# Shaping a nanobody against a bacterial transcriptional regulator

The target is a transcriptional regulator from Pseudomonadota, possibly a single domain of the full protein.

Target sequence: MTELKSLLLSMPFDERECFAAQCGTSIGYLNKAMSKKQKLGPILCVRIEKFSQGKVTRKQLRKDDWQEIWPELLTTKA

The binder is a nanobody of 113 residues, numbered sequentially along the chain.

Starting sequence: QVQLVESGGGLVQPGRSLRLSCAASGYSSSFFLMAWYRQAPGKQRELVASIFSDGDANYADSVKGRFTISRDNGKNTVYLQMNSLKPEDTAVYYCNVGFLKYWGQGTQVTVSS

Predicted starting complex, target first:
């Protein structure tokens, strides 16, 4: 979740809210999940990767179990 | 409040170049991420290239090595240099900022012999 925090801190405040909304969540939820070290759901992880243009990857968001969720990623460089 | 004005589209022969521009107004700071998307008839809109405020750029595999995205943070303007154009590059090209929130009107790029 360090990568997600760095991404959000790189944005102007109003764009953080836009980013979260595009991912289908809120900036409040993301801040809470980061503070409490909560796992983000797989769909949200995909959206964060998509809308961050790969700055934050679903592998980074789900370091312990991304291989089980997305086995197709074992054969790609991304 | 935010307005995007795109320019530079047109009809060109394969192998030629075009340069797209998009100026954003009505925003007081630089957008974190500026992007170009395109949509061909009967297809879904797809990301072509994006560029972060720090200059870090990403490209679709189909345009790598041929297209170059750049930006002027002081003018909130993003550019797309499109070289070695192919018929499959034919599409309406859209400027996007604000994480899919703000879109330009689109500019037509047609590559035909």
């Amino acid at each position: 979740m360090t990568e997600l925090k760095s991404l959000l801190l790189s944005m102007p405040f109003d764009e953080r809210e836009c980013f979260a909304a595009q991912c289908g969540t809120s900036i409040g939820y993301l801040n809470k999940a980061m503070s409490k070290k909560q796992k983000l759901g797989p769909i949200l992880c995909v959206r964060i990767e998509k809308f961050s243009q790969g700055k934050v990857t679903r592998k980074q968001l789900r370091k312990d179990d991304w291989q089980e969720i997305w086995p197709e990623l074992l054969t790609t460089k991304a | 409040q935010v307005q995007l004005v795109e320019s530079g589209g047109g009809l060109v022969q394969p192998g030629r170049s075009l340069r797209l521009s998009c100026a954003a107004s009505g925003y007081s700071s630089s957008f974190f991420l500026m992007a170009w998307y395109r949509q061909a008839p009967g297809k879904q809109r797809e990301l072509v290239a994006s560029i972060f405020s720090d200059g870090d750029a990403n490209y679709a595999d189909s345009v790598k090595g041929r297209f170059t995205i750049s930006r002027d943070n002081g003018k909130n303007t993003v550019y797309l240099q499109m070289n070695s154009l192919k018929p499959e590059d034919t599409a309406v090209y859209y400027c996007n900022v604000g994480f899919l929130k703000y879109w330009g009107q689109g500019t037509q790029v047609t590559v035909s012999s």

The site on the target includes helical residues L7, S10, D14, E15, C18, F19, Q22, F51 and S52, and loop residues M11, P12, Q53 and K55. The nanobody meets it with three loops, CDR1, CDR2 and CDR3. All structures and outcomes here are computed, and only experiments could confirm them. Each variant is compared with the parent sequence, meaning the best design up to that point.

## CDR3 and CDR2 on the target surface

What happens with L to T at position 33, F to K at 52, F to G at 99 and K to L at 101? In the nanobody, L33 grazes target E15, F51 and Q53, while F52 lies against Q53 and K55. F99 covers target M11, E15, C18 and F19, and K101 rests on C18. The modelled interface deteriorates, with no reliable pose, and the parent stays. Removing two aromatic rings probably costs buried surface, although no single mutation can be blamed.

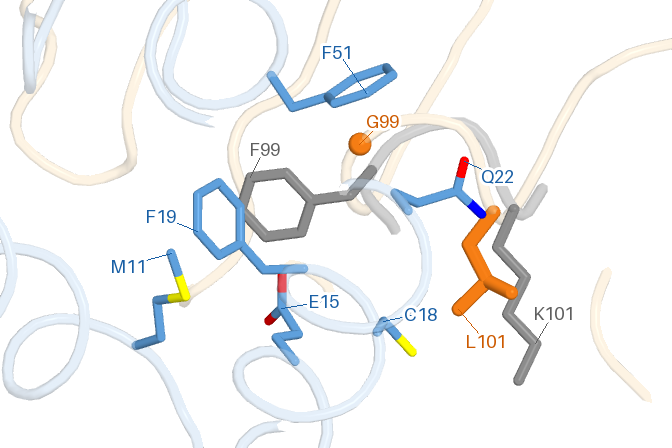
F to G at 99 and K to L at 101, overlaid on the parent's pose near target M11, C18 and F19, with old side chains gray, new ones orange and target residues blue. In every panel, a dashed line is a polar contact in that particular model; some don't hold up in repeat predictions, and the text doesn't count them.

How about D to E at position 56 with F to T at 99? Binder D56 forms a salt bridge with target K55, and F99 sits on the patch around M11 and F19. Here the modelled interface deteriorates sharply, and the variant cannot be placed with confidence. Glutamate keeps the charge, so the likelier cause is small, polar threonine replacing a broad hydrophobic ring.

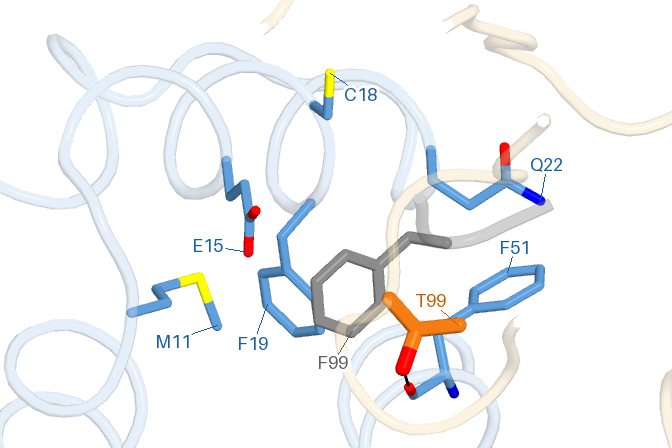
F to T at 99, with target M11, E15, C18 and F19.

What follows from G to A at position 98 and K to R at 101? Both lie in CDR3, where G98 brushes target C18 and K101 packs against it. The modelled interface improves, and this variant becomes the parent sequence. A98 lightly touches E15 and C18, R101 keeps the C18 contact, and binder S50 and N58 gain hydrogen bonds to target Q53. Those gains are over in CDR2, suggesting that the pair subtly reseats the nanobody.

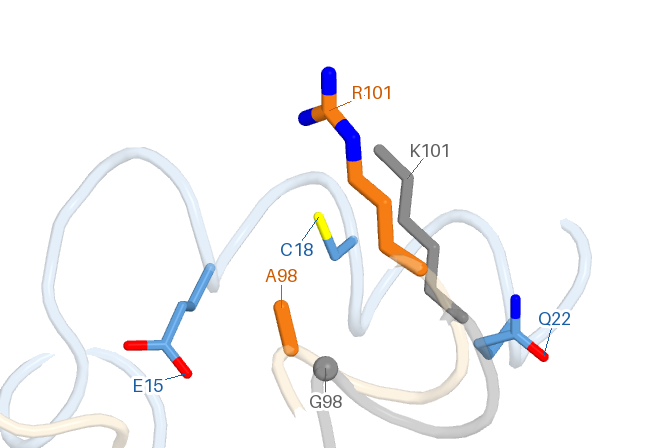
G to A at 98 and K to R at 101, with target E15, C18 and Q22.

## The aromatic residues of CDR1 and CDR2

What do F to V at position 31 and F to Y at 52 do together? Binder F31 hardly reaches target E15, whereas F52 packs against Q53 and K55. The modelled interface deteriorates and no dependable pose emerges, so the parent is kept. Either the smaller valine or tyrosine's added hydroxyl could be responsible.

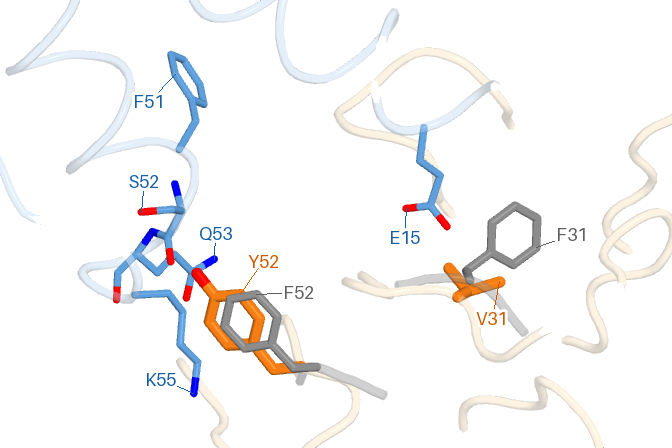
F to V at 31 and F to Y at 52, with target E15, Q53 and K55.

And F to R at position 31 alone, in the CDR1 residue that skims target E15? The result is a large deterioration of the modelled interface, with no trustworthy pose. So faint an original contact does not explain the loss. Perhaps the ring supports the shape of CDR1 in a way that arginine cannot.

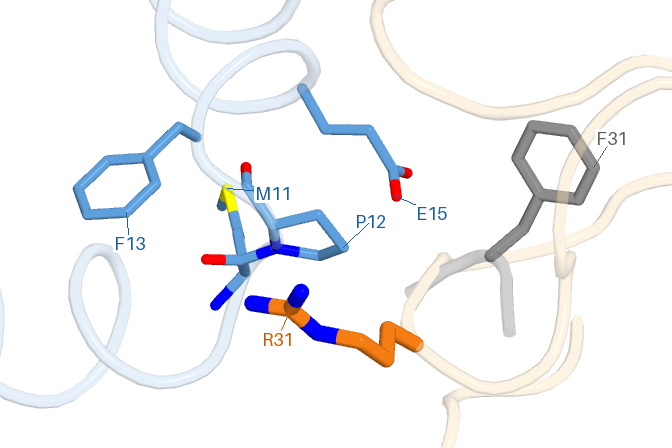
F to R at 31, overlaid on the parent's pose near target M11, P12 and E15.

What comes of F to L at position 32, D to G at 54, N to T at 58 and L to N at 100? Binder F32 packs on target L7, S10 and M11, and its backbone hydrogen bonds to E15. D54 pairs with target K55, N58 bonds to Q53, and L100 leans on Q22.

The modelled interface deteriorates, and the parent remains. T58 preserves its hydrogen bond and N100 adds one to Q22, but G54 loses the salt bridge. L32 retains only M11 and the backbone bond, and binder Y27 loses its hold on E15. A loosened CDR1 may outweigh the new bond.

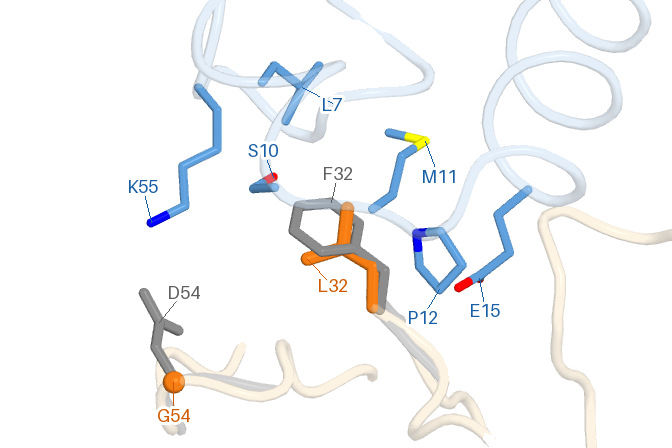
F to L at 32 and D to G at 54, with target L7, S10, M11 and K55.

What does F to Q at position 32 do by itself, where the ring spans target L7, S10 and M11? With this mutation the modelled interface deteriorates greatly, leaving no credible pose. Glutamine has the same backbone to offer E15, but its flexible, polar side chain is probably a poor partner for leucine and methionine.

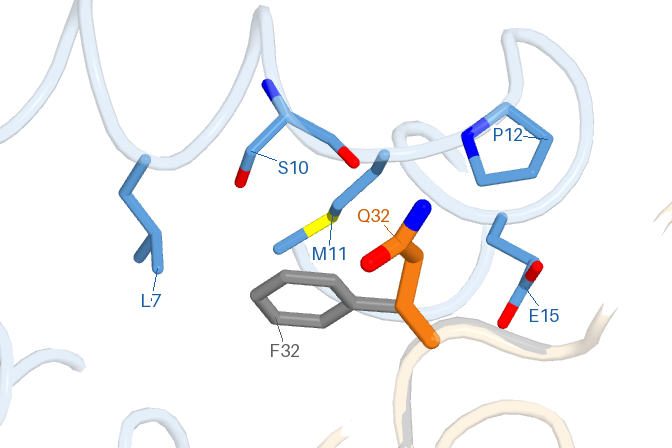
F to Q at 32, overlaid on the parent's pose near target L7, S10 and M11.

What about F to N at position 31, L to F at 33, S to Y at 50 and F to D at 52? Binder F31 grazes target E15, and L33 grazes E15, F51 and Q53. S50 hydrogen bonds to Q53, and F52 covers Q53 and K55. The modelled interface deteriorates severely, and the pose is uncertain. New rings at 33 and 50 may crowd Q53, while two existing rings give way to small polar groups.

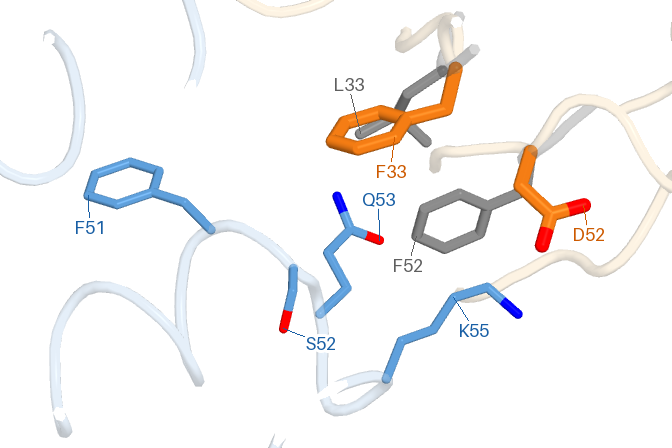
L to F at 33 and F to D at 52, overlaid on the parent's pose near target F51, Q53 and K55.

How does the design respond to F to L at position 32, D to P at 54, N to E at 58 and L to F at 100? The original residues contact the target's M11 patch, K55, Q53 and Q22, respectively. A steep deterioration of the modelled interface follows, without a convincing pose. Proline may distort CDR2, leucine may cover too little, or phenylalanine may crowd Q22. The parent is unchanged.

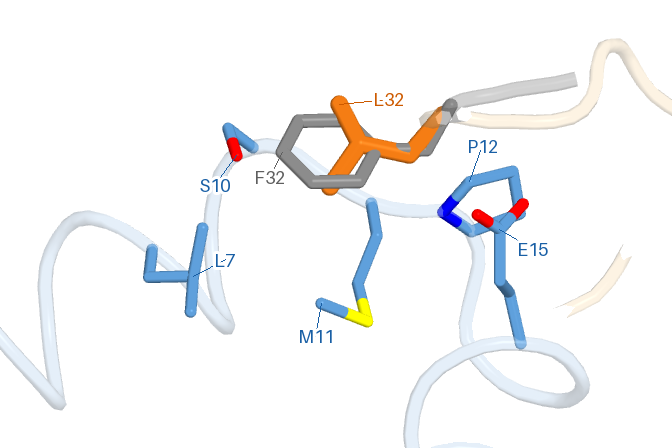
F to L at 32, with target L7, S10, M11 and E15.

## Around target Q22 and M11

What is the effect of L to G at position 100, where the binder's leucine packs against target Q22? The modelled interface improves greatly, making this the new parent sequence. G100 only brushes Q22, but neighboring F99 now packs on it. The gain comes despite losing the D54 salt bridge to K55 and the N58 hydrogen bond to Q53. Glycine probably gives CDR3 the room or flexibility to seat F99 more fully.

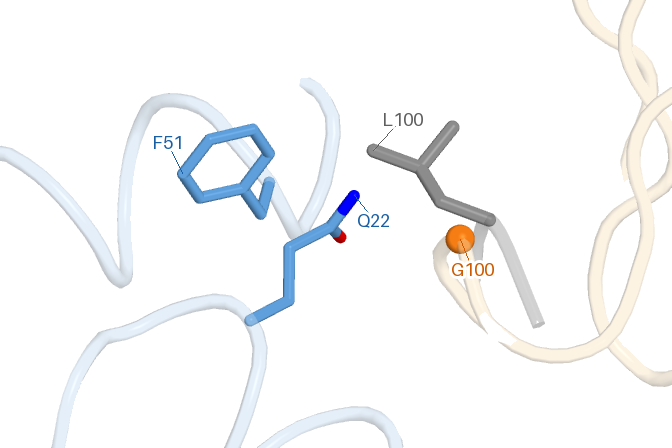
L to G at 100, with target Q22 and F51.

How does F to I at position 32 fare against target L7, S10 and M11, which the ring contacts? The modelled interface deteriorates, so F32 stays. I32 keeps S10, M11 and the backbone bond to E15, but misses L7. Binder D54 regains its salt bridge and D56 packs on K55, yet these do not compensate. Hydrophobicity alone seems insufficient here without the ring's reach.

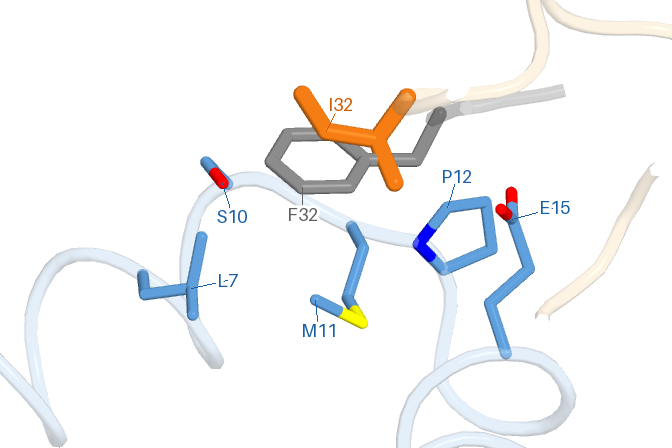
F to I at 32, with target L7, S10, M11 and E15.

What results from S to R at position 30, F to L at 31, F to L at 32 and R to E at 101? Binder S30 skims target P12 and E15, F31 skims E15, F32 covers the M11 patch, and R101 rests on C18. The modelled interface deteriorates markedly, and no firm pose is found. Losing both CDR1 rings is a plausible cause, as is bringing a negative charge toward a helix that carries D14 and E15.

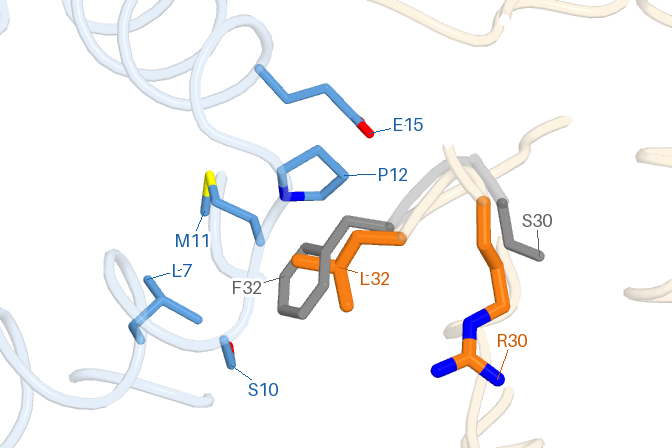
S to R at 30 and F to L at 32, overlaid on the parent's pose near target M11, P12 and E15.

And G to Y at position 100, where the binder makes only glancing contact with target Q22? The modelled interface deteriorates heavily and the pose becomes unreliable, so glycine is retained. Tyrosine probably takes away the room or flexibility that lets F99 settle, consistent with leucine also doing less well than glycine.

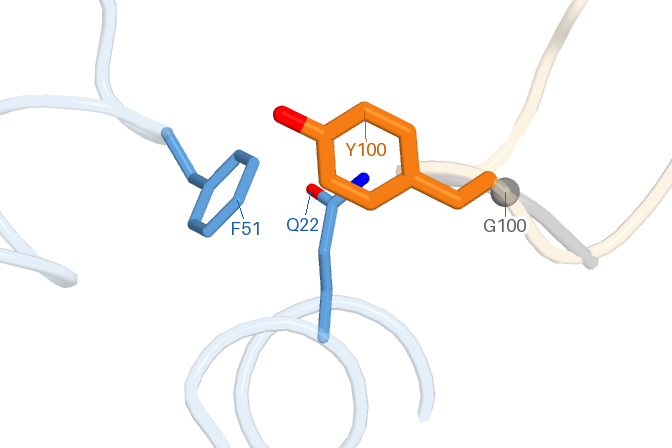
G to Y at 100, overlaid on the parent's pose near target Q22 and F51.

## Around target P12 and C18

What happens with S to K at position 28, S to Y at 29, S to D at 30 and D to G at 54? Binder S28 has no lasting target contact. S29 grazes target P12, S30 grazes P12 and E15, and D54 now only brushes K55.

The modelled interface improves, and all four mutations pass into the parent sequence. Y29 packs on P12, D30 keeps the light contacts, and K28 and G54 make no consistent ones. Binder F99 gains a backbone hydrogen bond to Q22, while Y27 lets go of D14. Aromatic rings pair well with proline, so Y29 is a plausible contributor, though its effect is not isolated.

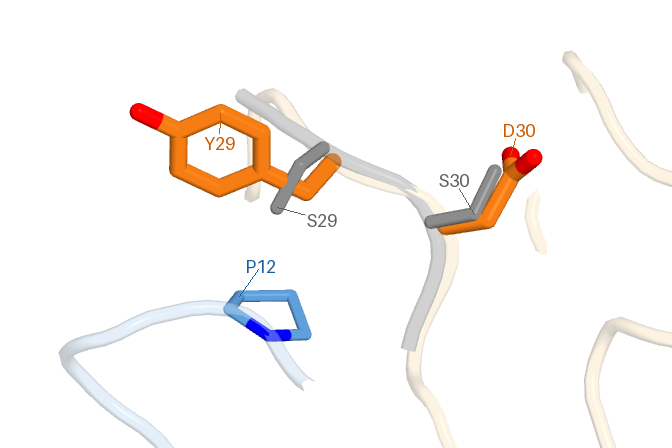
S to Y at 29 and S to D at 30, with target P12.

What about Y to T at position 29, D to E at 30, F to M at 99 and R to D at 101? Binder Y29 lies on target P12, D30 skims P12 and E15, and R101 contacts C18. F99 spans M11, E15, C18, F19 and Q22. The modelled interface deteriorates drastically, with no secure pose, and the parent stands. Flexible methionine may not replace a flat ring, but the lost tyrosine or the charge reversal could also matter.

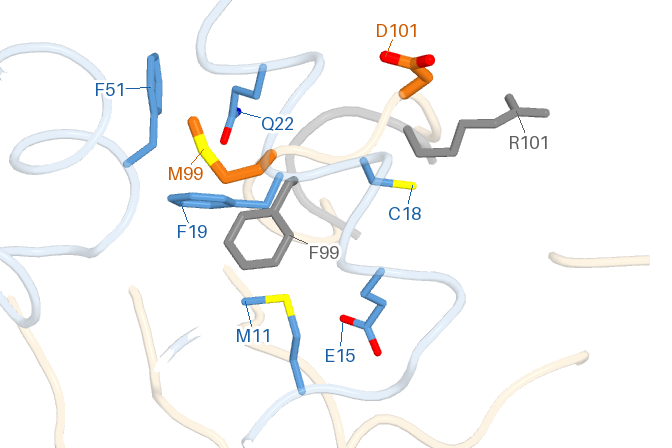
F to M at 99 and R to D at 101, overlaid on the parent's pose near target M11, C18, F19 and Q22.

What does A to L at position 98 do, where the binder's alanine lightly touches target E15 and C18? It brings a large deterioration of the modelled interface, and alanine stays. L98 packs on both residues, but F99 loses its packing on E15. The larger side chain seems to win its contacts by displacing a more valuable neighbor.

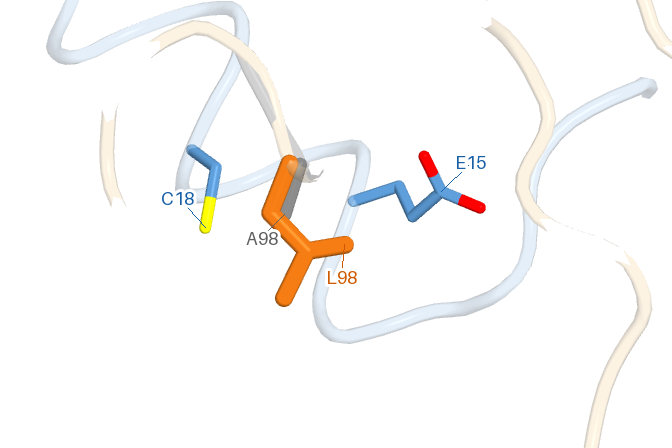
A to L at 98, with target E15 and C18.

## What this target asks of a binder

The best design carries K28, Y29, D30, G54, A98, G100 and R101. Its modelled interface is confidently placed and greatly improved over the start.

Final sequence: QVQLVESGGGLVQPGRSLRLSCAASGYKYDFFLMAWYRQAPGKQRELVASIFSGGDANYADSVKGRFTISRDNGKNTVYLQMNSLKPEDTAVYYCNVAFGRYWGQGTQVTVSS

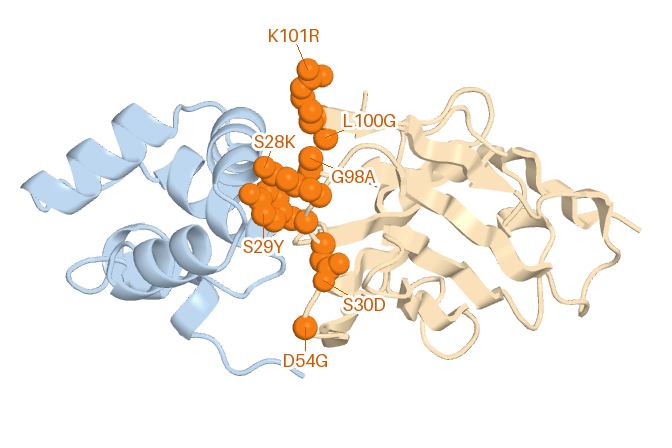
The final complex, with the target pale blue, the binder pale orange and side chains that differ from the start as orange spheres.

The predictions favor an interface built on aromatic rings. Binder F32 spans target L7, S10 and M11, while F99 covers M11, E15, C18, F19 and Q22. Around them, Y27 bonds to E15, Y29 rests on P12 and F52 lies against Q53 and K55. The evidence is most direct for F32, since F52 and F99 change only alongside other residues.

Beside F99, the predictions favor small residues, with alanine at 98 and glycine at 100, followed by arginine at 101 against C18. On the target's polar edge, binder L33 packs on Q53, S50 hydrogen bonds to it, and D56 pairs with K55. A second acid at 54 appears dispensable.

The changes to avoid, by these predictions, are bulk at 98 or 100, aliphatic or polar replacements for F32, and arginine in place of F31, even though that ring scarcely meets the target. Variants that remove F52 or F99, or put an acid at 101, also fare poorly, although always in combination with other mutations.